Q: The target is the Death-on-curing family protein from Thermaerobacter.

Target sequence: MNLTPAQILYLHELALEFGGGTPGILDPGRIEAAIARALQTAAGQPAYPSPFQRAAACAHSLARSHPFADANKRTAFLVLGLWLAAEGYLLDPPPHEAVQAMERVATGRWNEHELAHWAERWARRRPS

Starting nanobody, numbered sequentially along the chain: QVQLVESGGGLVQAGGSLRLSCAVSGRTSNIILSGWFRQAPGKEREFVATIIRDEGITLYADSVKGRFTISRDTAKNMVFLQMNSLKIEDTALYYCAVTGATESPDDDFIALRGYWGQGTQVTVSS

Co-folded model of the target and the binder:
Amino acid sequence: MNLTPAQILYLHELALEFGGGTPGILDPGRIEAAIARALQTAAGQPAYPSPFQRAAACAHSLARSHPFADANKRTAFLVLGLWLAAEGYLLDPPPHEAVQAMERVATGRWNEHELAHWAERWARRRPS
Amino acid sequence: QVQLVESGGGLVQAGGSLRLSCAVSGRTSNIILSGWFRQAPGKEREFVATIIRDEGITLYADSVKGRFTISRDTAKNMVFLQMNSLKIEDTALYYCAVTGATESPDDDFIALRGYWGQGTQVTVSS
């Protein structure tokens, strides 16, 4: 499964719809870089072998690199959700957990592996 | 609350077609992702297809590209999966799923809620 920049741009428009903010793309290359980071290899091996690690690597990159004028954190969270859905998981955390996780990412307190571990706790494959 | 009811599964010969339907009821105005997943015996649930809102932005598993089509009828609150050129390996329990968005009470955030149907069986015979 390959997430596209167009899908991320659409999720950014949704993030603005639900939470407001200034529209605009500051650096579209950072969108492509976030996707590429998630799919990169090191020494012939996937840098992020699990679906949680790949989704988190992309979302972490978006939240940290700020490709958009506003709603970078909200867009990153929606991207995390879409990526995991494409891998067969529905992300369903309590709202306060999601807020805290994305704040830790945005402020540099969590790396992509910490976000991946958190996402694995809150992703579901079955009806609850 | 959102509820989902799948229908349209059944027995079909390889090369045949089926159309799955998913009736979505409850608070549906904030559904941002609608999708189909499947689980074959002894395997983990896997992604089949998703559609984002009404815009027709779709994503398909590589194993079904060109054969399956997801669509949505928002006026009827329905999600569909048209399955053509069915193969024996498409045999599985097929689940409809949606992700709804709500505004968080906390500023600058969107809450997500995931909902699953109970599944409809598709069996492809040779």
């Amino acid at each position: 499964m390959n997430l596209t920049p167009a899908q991320i741009l659409y999720l950014h428009e949704l993030a603005l719809e639900f939470g407001g903010g200034t529209p605009g793309i500051l650096d579209p290359g950072r969108i492509e870089a976030a996707i590429a980071r998630a799919l990169q290899t090191a020494a012939g091996q996937p840098a992020y072998p699990s679906p949680f690690q790949r989704a988190a690597a992309c979302a972490h990159s978006l939240a940290r690199s700020h490709p958009f004028a506003d709603a970078n954190k909200r867009t990153a969270f929606l991207v995390l959700g879409l990526w995991l859905a494409a891998e067969g998981y529905l992300l369903d955390p309590p709202p306060h957990e999601a807020v805290q996780a994305m704040e830790r990412v945005a402020t540099g307190r969590w790396n992509e592996h910490e976000l991946a571990h958190w996402a694995e706790r809150w992703a579901r494959r079955r009806p609850s | 609350q959102v509820q989902l009811v799948e229908s349209g599964g059944g027995l079909v010969q390889a090369g045949g077609s089926l159309r799955l339907s998913c009736a979505v009821s409850g608070r549906t105005s904030n559904i941002i992702l609608s999708g189909w997943f499947r689980q074959a015996p002894g395997k983990e649930r896997e992604f089949v297809a998703t559609i984002i809102r009404d815009e027709g932005i779709t994503l398909y598993a590589d194993s079904v590209k060109g054969r399956f089509t997801i669509s949505r009828d928002t006026a009827k609150n329905m999600v569909f999966l048209q399955m053509n050129s069915l193969k024996i390996e498409d045999t599985a329990l097929y689940y409809c799923a949606v992700t709804g968005a709500t505004e968080s009470p906390d500023d600058d955030f969107i809450a997500l809620r995931g909902y699953w149907g109970q599944g409809t069986q598709v069996t492809v015979s040779s």

All structures and binding outcomes here are computed predictions, not measurements.

What is the verdict on Glu55→Pro in the binder's CDR2: tighter, looser or the same binding?

A: Looser, by prediction. Glu55 rests against the target's Tyr10, whereas proline finds no lasting partner, and the binder's Leu59 also loses the target's Met1. The lost packing may be responsible, or proline's rigid backbone may suit this loop poorly. The starting design remains the parent, meaning the best design so far, on which each mutant is built.

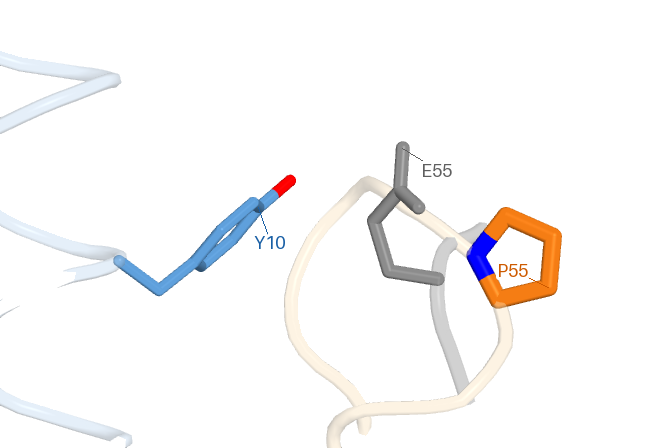
Glu55→Pro beside the target's Tyr10, with the old side chain gray, the new one orange and target residues blue. Throughout, dashed lines are the polar contacts of just the one model drawn; the discussion ignores those that don't recur across predictions.

Q: Does Phe109→Val in CDR3 improve the fit with the target?

A: No, predicted binding is about unchanged, so the parent stays. Valine reaches the same target residues as phenylalanine: Phe77, Ala98, Val99 and Met102. This hydrophobic patch appears to accept a smaller nonpolar side chain in place of an aromatic ring.

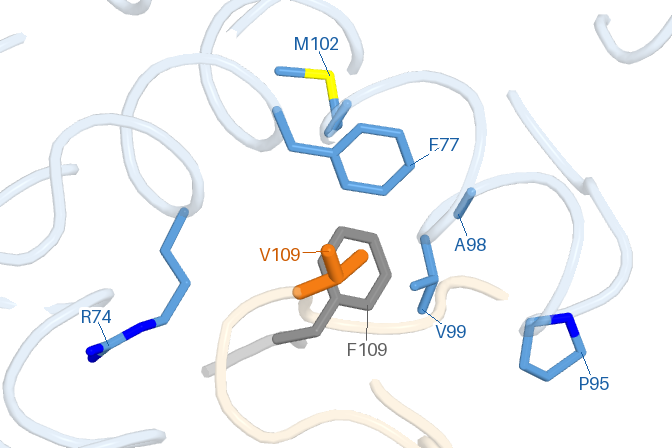
Phe109→Val among the target's Phe77, Ala98, Val99 and Met102.

Q: Does Arg53→Val in CDR2 make this a weaker binder?

A: Yes, it is predicted to be weaker, and the edit is dropped. Arginine lies along the target's Tyr10 and Leu14 and forms a salt bridge with its Glu17. Valine, short and uncharged, only grazes Tyr10. Both reach and positive charge probably matter here, though this edit removes them together.

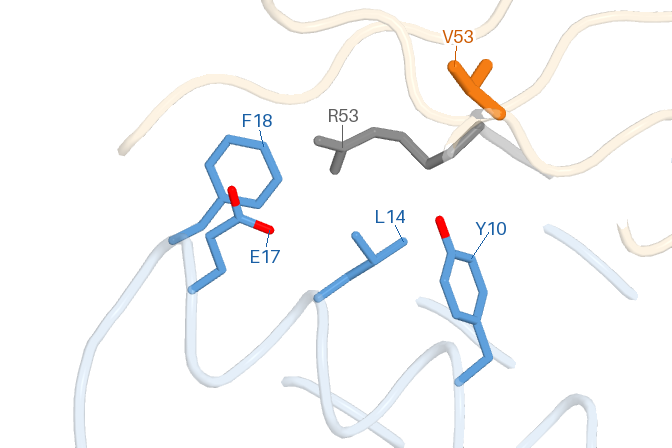
Arg53→Val with the target's Tyr10, Leu14 and Glu17.

Q: Is the Arg113→Lys mutant, in CDR3, predicted to be the better binder?

A: No, it is predicted to be comparable, and arginine stays. Lysine preserves the salt bridge to the target's Asp92 and also packs against that residue. Either long, positively charged side chain seems able to serve this acidic spot on a target loop.

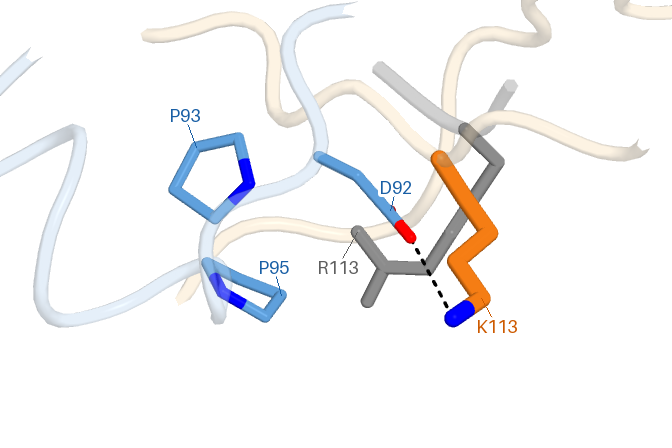
Arg113→Lys near the target's Asp92, Pro93 and Pro95.

Q: Is the version with Asn30→Leu in CDR1 a better binder than the parent?

A: No, it is modelled as a poorer one and is set aside. Asparagine and leucine both merely brush the target's Phe18, so the added hydrophobicity brings no new packing. The contacts do not explain the decline.

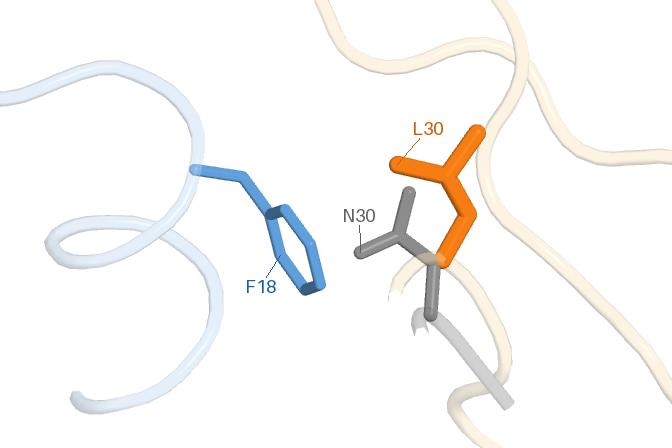
Asn30→Leu beside the target's Phe18.

Q: Tighter, looser or the same for Gly114→Met in CDR3?

A: Far looser in the prediction, so the parent is kept. Glycine sits in light contact with the target's Leu90 and Asp92. With methionine, the binder cannot be placed reliably, leaving no new contacts to interpret. One plausible reading is that a long side chain has no room where the backbone runs so close to the target.

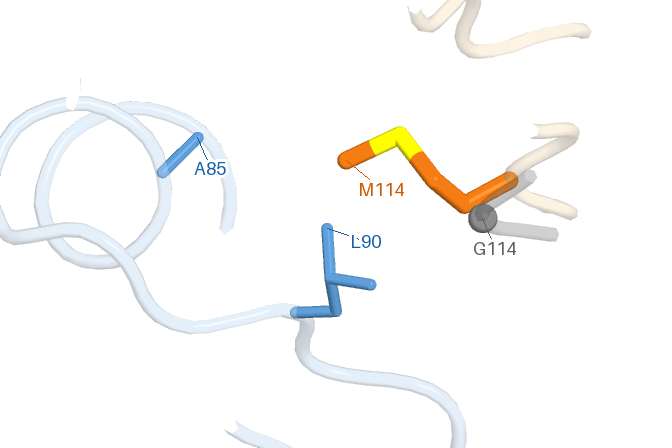
Gly114→Met with the target's Ala85 and Leu90.

Q: Does Gly114→Ala improve complementarity at the interface?

A: Yes, predicted binding improves. Alanine turns glycine's glancing contacts into packing against the target's Leu90 and Asp92, with a backbone hydrogen bond to Asp92. A methyl group probably fills a small gap and may steady the backbone too. Other contacts shift: the binder's Phe37, for instance, trades the target's Ala85 for Leu90. This mutant becomes the parent.

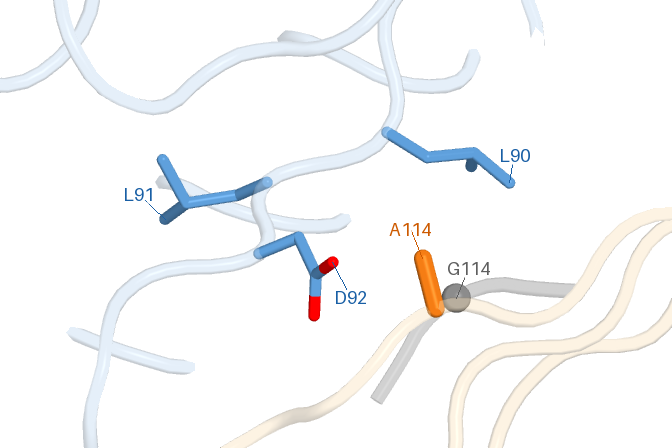
Gly114→Ala against the target's Leu90, Leu91 and Asp92.

Q: Does Ile32→Gln in CDR1 weaken binding?

A: Yes, the computed binding is much weaker, and isoleucine stays. Ile32 leans on Phe18 in a target helix, while the glutamine mutant yields no trustworthy arrangement of the complex. A polar amide may be a poor substitute beside that aromatic ring, or isoleucine may help shape CDR1.

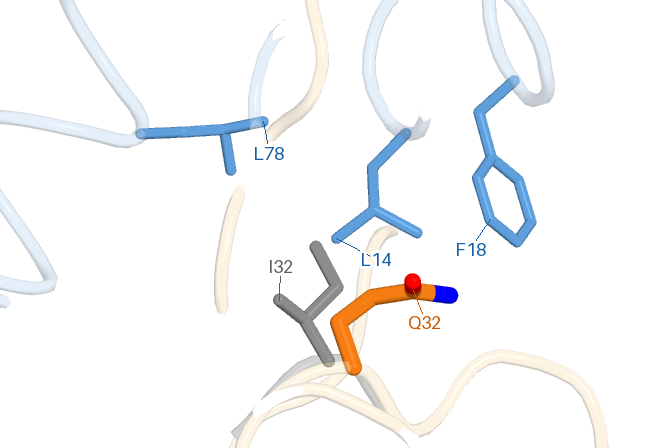
Ile32→Gln near the target's Leu14, Phe18 and Leu78.

Q: Is Ala111→Tyr in CDR3 expected to give the better binder?

A: No, the two are expected to be comparable, so the edit is not kept. Tyrosine meets the target's Pro95 just as alanine does. Elsewhere in CDR3, Asp108 gains a salt bridge to the target's Arg74, while the binder's Pro105 and Asp106 lose contacts. There seems to be room for bulk here, with no net reward for a ring.

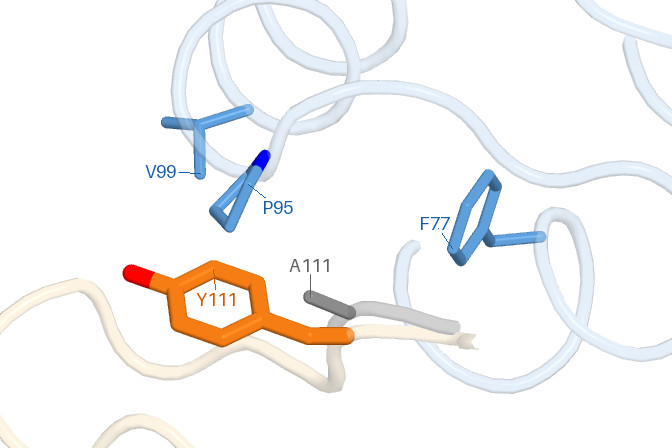
Ala111→Tyr with the target's Phe77, Pro95 and Val99.

Q: Does the Arg113→Val version bind better than the parent?

A: No, it is the poorer binder in the model and is discarded. The salt bridge to the target's Asp92 disappears, and valine hardly reaches that residue. Since lysine is tolerated here, the likely requirement is a positive charge on a long side chain.

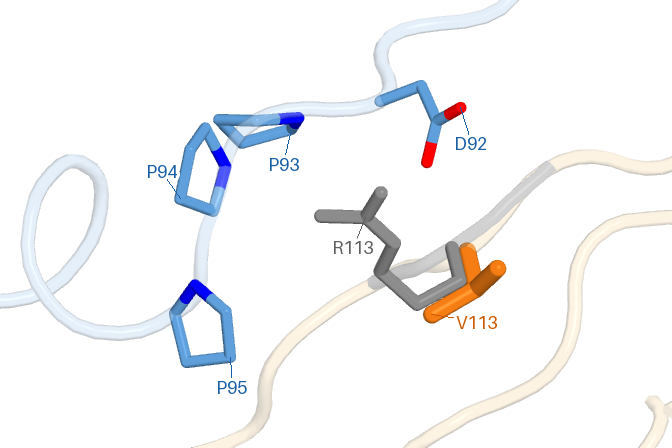
Arg113→Val beside the target's Asp92, Pro93, Pro94 and Pro95.

Q: What is the verdict on Phe109→Arg?

A: Looser binding is predicted, so phenylalanine stays. In this parent it touches the target's Lys73, Phe77, Ala98, Val99 and Met102. Arginine retains only the packing with Val99 and brings its positive charge near Lys73. Lost hydrophobic contact and charge repulsion probably both contribute.

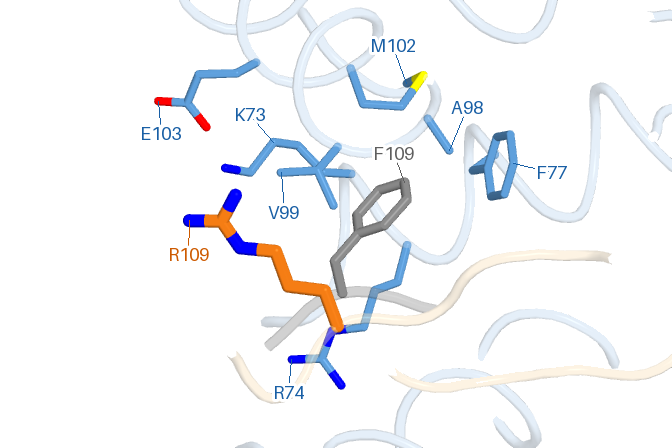
Phe109→Arg among the target's Lys73, Phe77, Val99 and Met102.

Q: Does Leu33→Tyr in CDR1 make the interface fit better?

A: Yes, modelled binding improves. Leucine contacts the target's Leu82. Tyrosine keeps that contact, extends to the target's Leu11 and hydrogen-bonds to the backbone of its Leu78. The ring seems to span nonpolar residues on the target's helices while the hydroxyl finds a polar partner. The binder's Asp108 also gains a salt bridge with the target's Arg74. The new parent carries Tyr33 and Ala114.

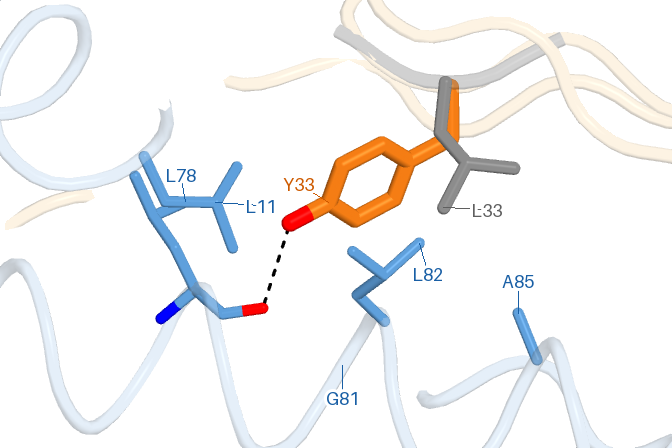
Leu33→Tyr with the target's Leu11, Leu78, Gly81 and Leu82.

Q: Do Ile57→Phe in CDR2 and Phe109→Met in CDR3 together make a weaker binder?

A: No, predicted binding is about the same, and neither is carried forward. Ile57 touches the target's Tyr10, and phenylalanine adds its Ala6 and Gln7. Met109 covers the same hydrophobic patch as Phe109, plus the target's Lys73. Meanwhile, the binder's Glu55 and Ile110 lose some packing. Both edits may be neutral, or their effects may cancel.

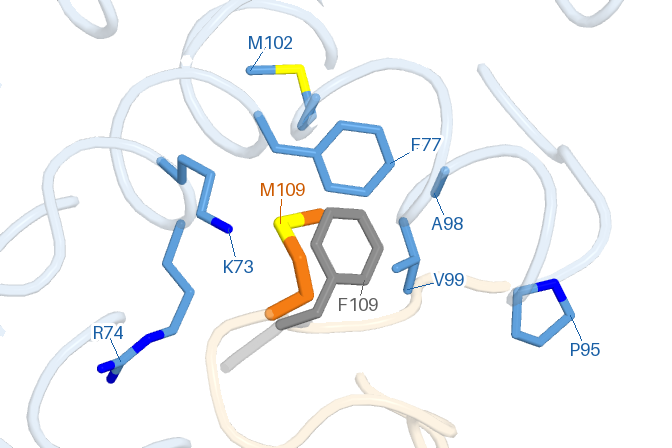
Phe109→Met among the target's Lys73, Phe77, Ala98, Val99 and Met102.

Q: Is the mutant with Phe109→Asp and Ile110→Tyr, both in CDR3, predicted to be better?

A: No, it is predicted to be far worse, and the parent stands. Asp109 leaves the hydrophobic patch and touches only the target's Arg74. Tyr110 moves onto that vacated patch, abandoning isoleucine's contacts with the target's Ala15, Phe18 and Leu78. The binder's Asp108 loses its salt bridge as well. The loop seems to cover one nonpolar surface at the expense of another, but neither edit can be blamed alone.

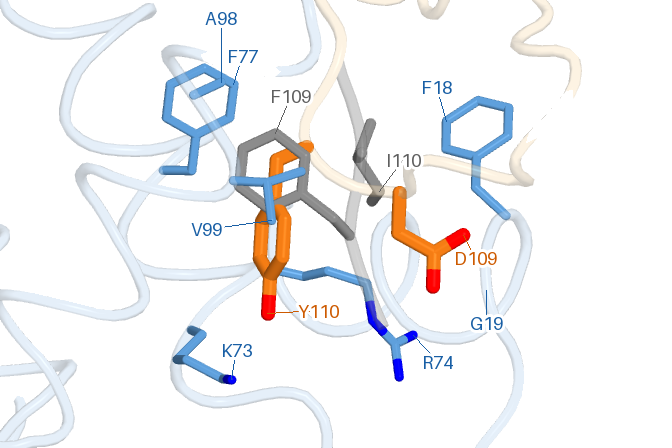
Phe109→Asp and Ile110→Tyr with the target's Phe18, Arg74, Phe77 and Val99.

Q: Is the Asn30→Ser version a better binder than the parent?

A: No, the predictions put them on par, so asparagine stays. In this parent Asn30 rests on the target's Phe18, and serine does likewise. Given the decline with leucine, a small polar residue may suit this CDR1 position.

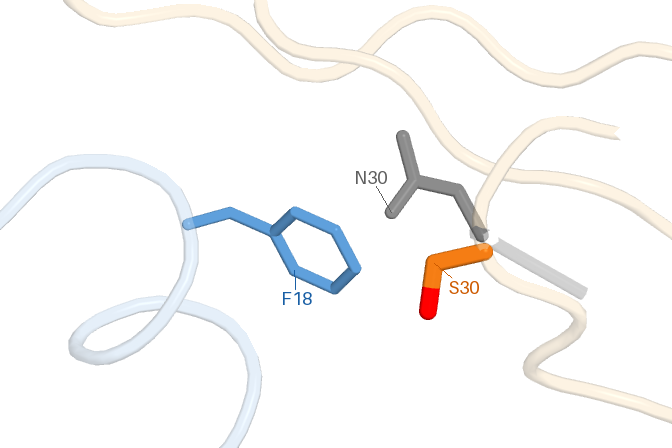
Asn30→Ser next to the target's Phe18.

Q: Is binding tighter, looser or the same with Leu59→Gln in CDR2 plus Arg113→Lys?

A: Looser, as computed, and both edits are dropped. Leu59 contacts the target's Met1, Gln7 and Leu82. Glutamine keeps only Met1 and adds a hydrogen bond to the backbone of the target's Asn2. Lys113 maintains the bridge to the target's Asp92. Because lysine alone is neutral in an earlier parent, suspicion falls on the lost leucine packing, though this mutant does not isolate it.

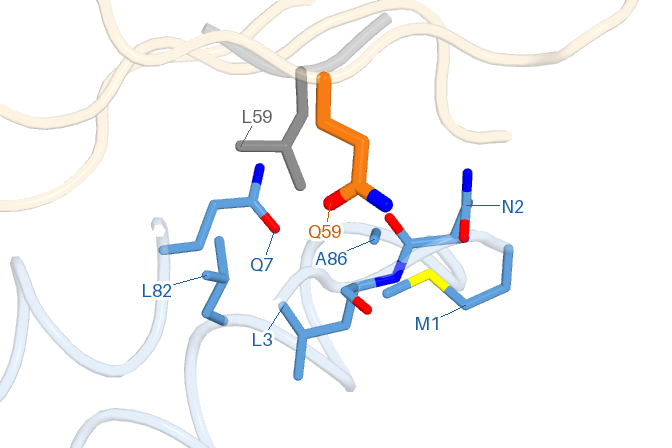
Leu59→Gln near the target's Met1, Asn2, Gln7 and Leu82.

Q: Does Ala114→Phe improve complementarity?

A: No, predicted binding worsens sharply, and alanine stays. Phenylalanine still touches the target's Leu90 but loses both the packing and the backbone hydrogen bond with its Asp92. The binder's Ile110 also loses the target's Leu78. Together with the glycine and methionine results, this suggests a space that fits a methyl group but excludes large side chains.

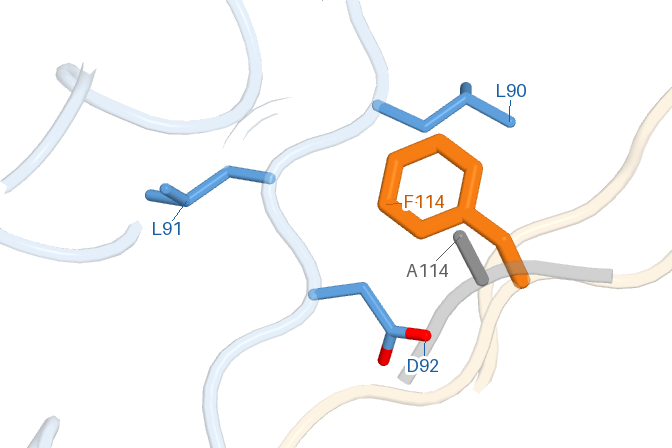
Ala114→Phe against the target's Leu90, Leu91 and Asp92.

Q: Do Ile52→Val in CDR2 and Ala111→Val in CDR3 weaken the binder?

A: No, it is predicted to be stronger, and both edits enter the parent. At position 52, valine keeps the target's Tyr10 and exchanges its Leu11 for Leu82. Val111 stays on the target's Pro95, offering more nonpolar surface than alanine. The binder's Tyr33 also gains the target's Gly81, and framework Glu44 forms a salt bridge with the target's Arg125. Subtle repacking may explain the gain, which cannot be assigned to either edit alone.

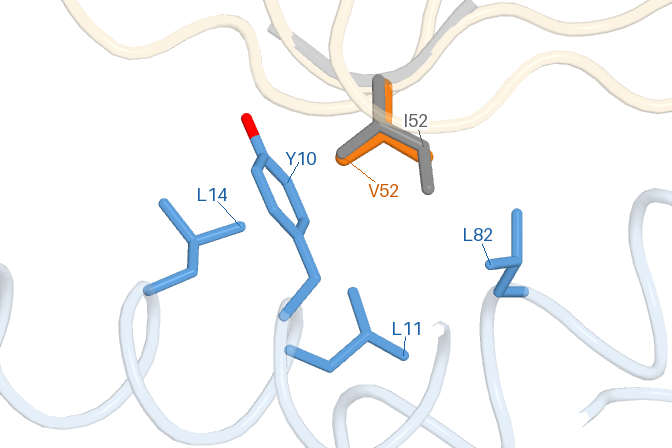
Ile52→Val with the target's Tyr10, Leu11, Leu14 and Leu82.

Q: Which design is best overall?

A: The one combining Leu33→Tyr, Ile52→Val, Ala111→Val and Gly114→Ala. It is predicted to bind far better than the starting nanobody, and its interface is modelled with confidence.

Its sequence is: QVQLVESGGGLVQAGGSLRLSCAVSGRTSNIIYSGWFRQAPGKEREFVATIVRDEGITLYADSVKGRFTISRDTAKNMVFLQMNSLKIEDTALYYCAVTGATESPDDDFIVLRAYWGQGTQVTVSS

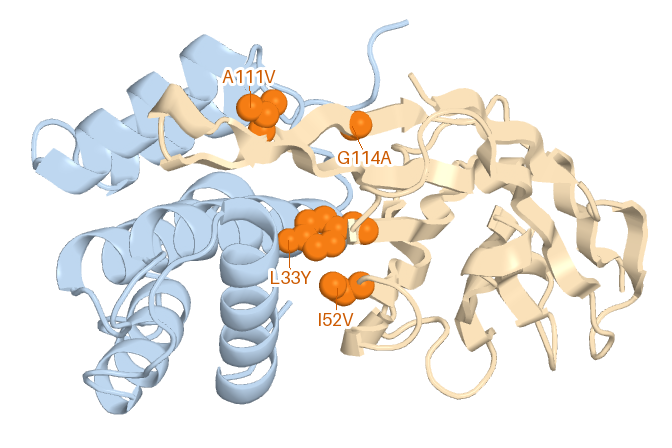
The whole final complex, with the target pale blue, the binder pale orange and the side chains that differ from the start as orange spheres.

Q: What does this target want from a binder?

A: The predictions favor nonpolar coverage of its helices. The binder's Ile32 and Ile110 cover the area around the target's Phe18, while the binder's Val52 and Leu59 meet the target's Leu82. Tyrosine at binder position 33 adds both packing and a hydrogen bond to the target's backbone. Binder position 109 suits a hydrophobic residue facing the target's Phe77, Val99 and Met102, with some freedom in size, and position 111 also accepts several sizes.

They also favor long, positive side chains at binder positions 53 and 113, paired with the target's Glu17 and Asp92 respectively, and alanine at 114 against the target's Leu90 and Asp92.

On the binder, they argue against bulk at 114, charge at 109, valine in place of either of those arginines, proline at 55, leucine at 30, and glutamine at 32 and probably at 59.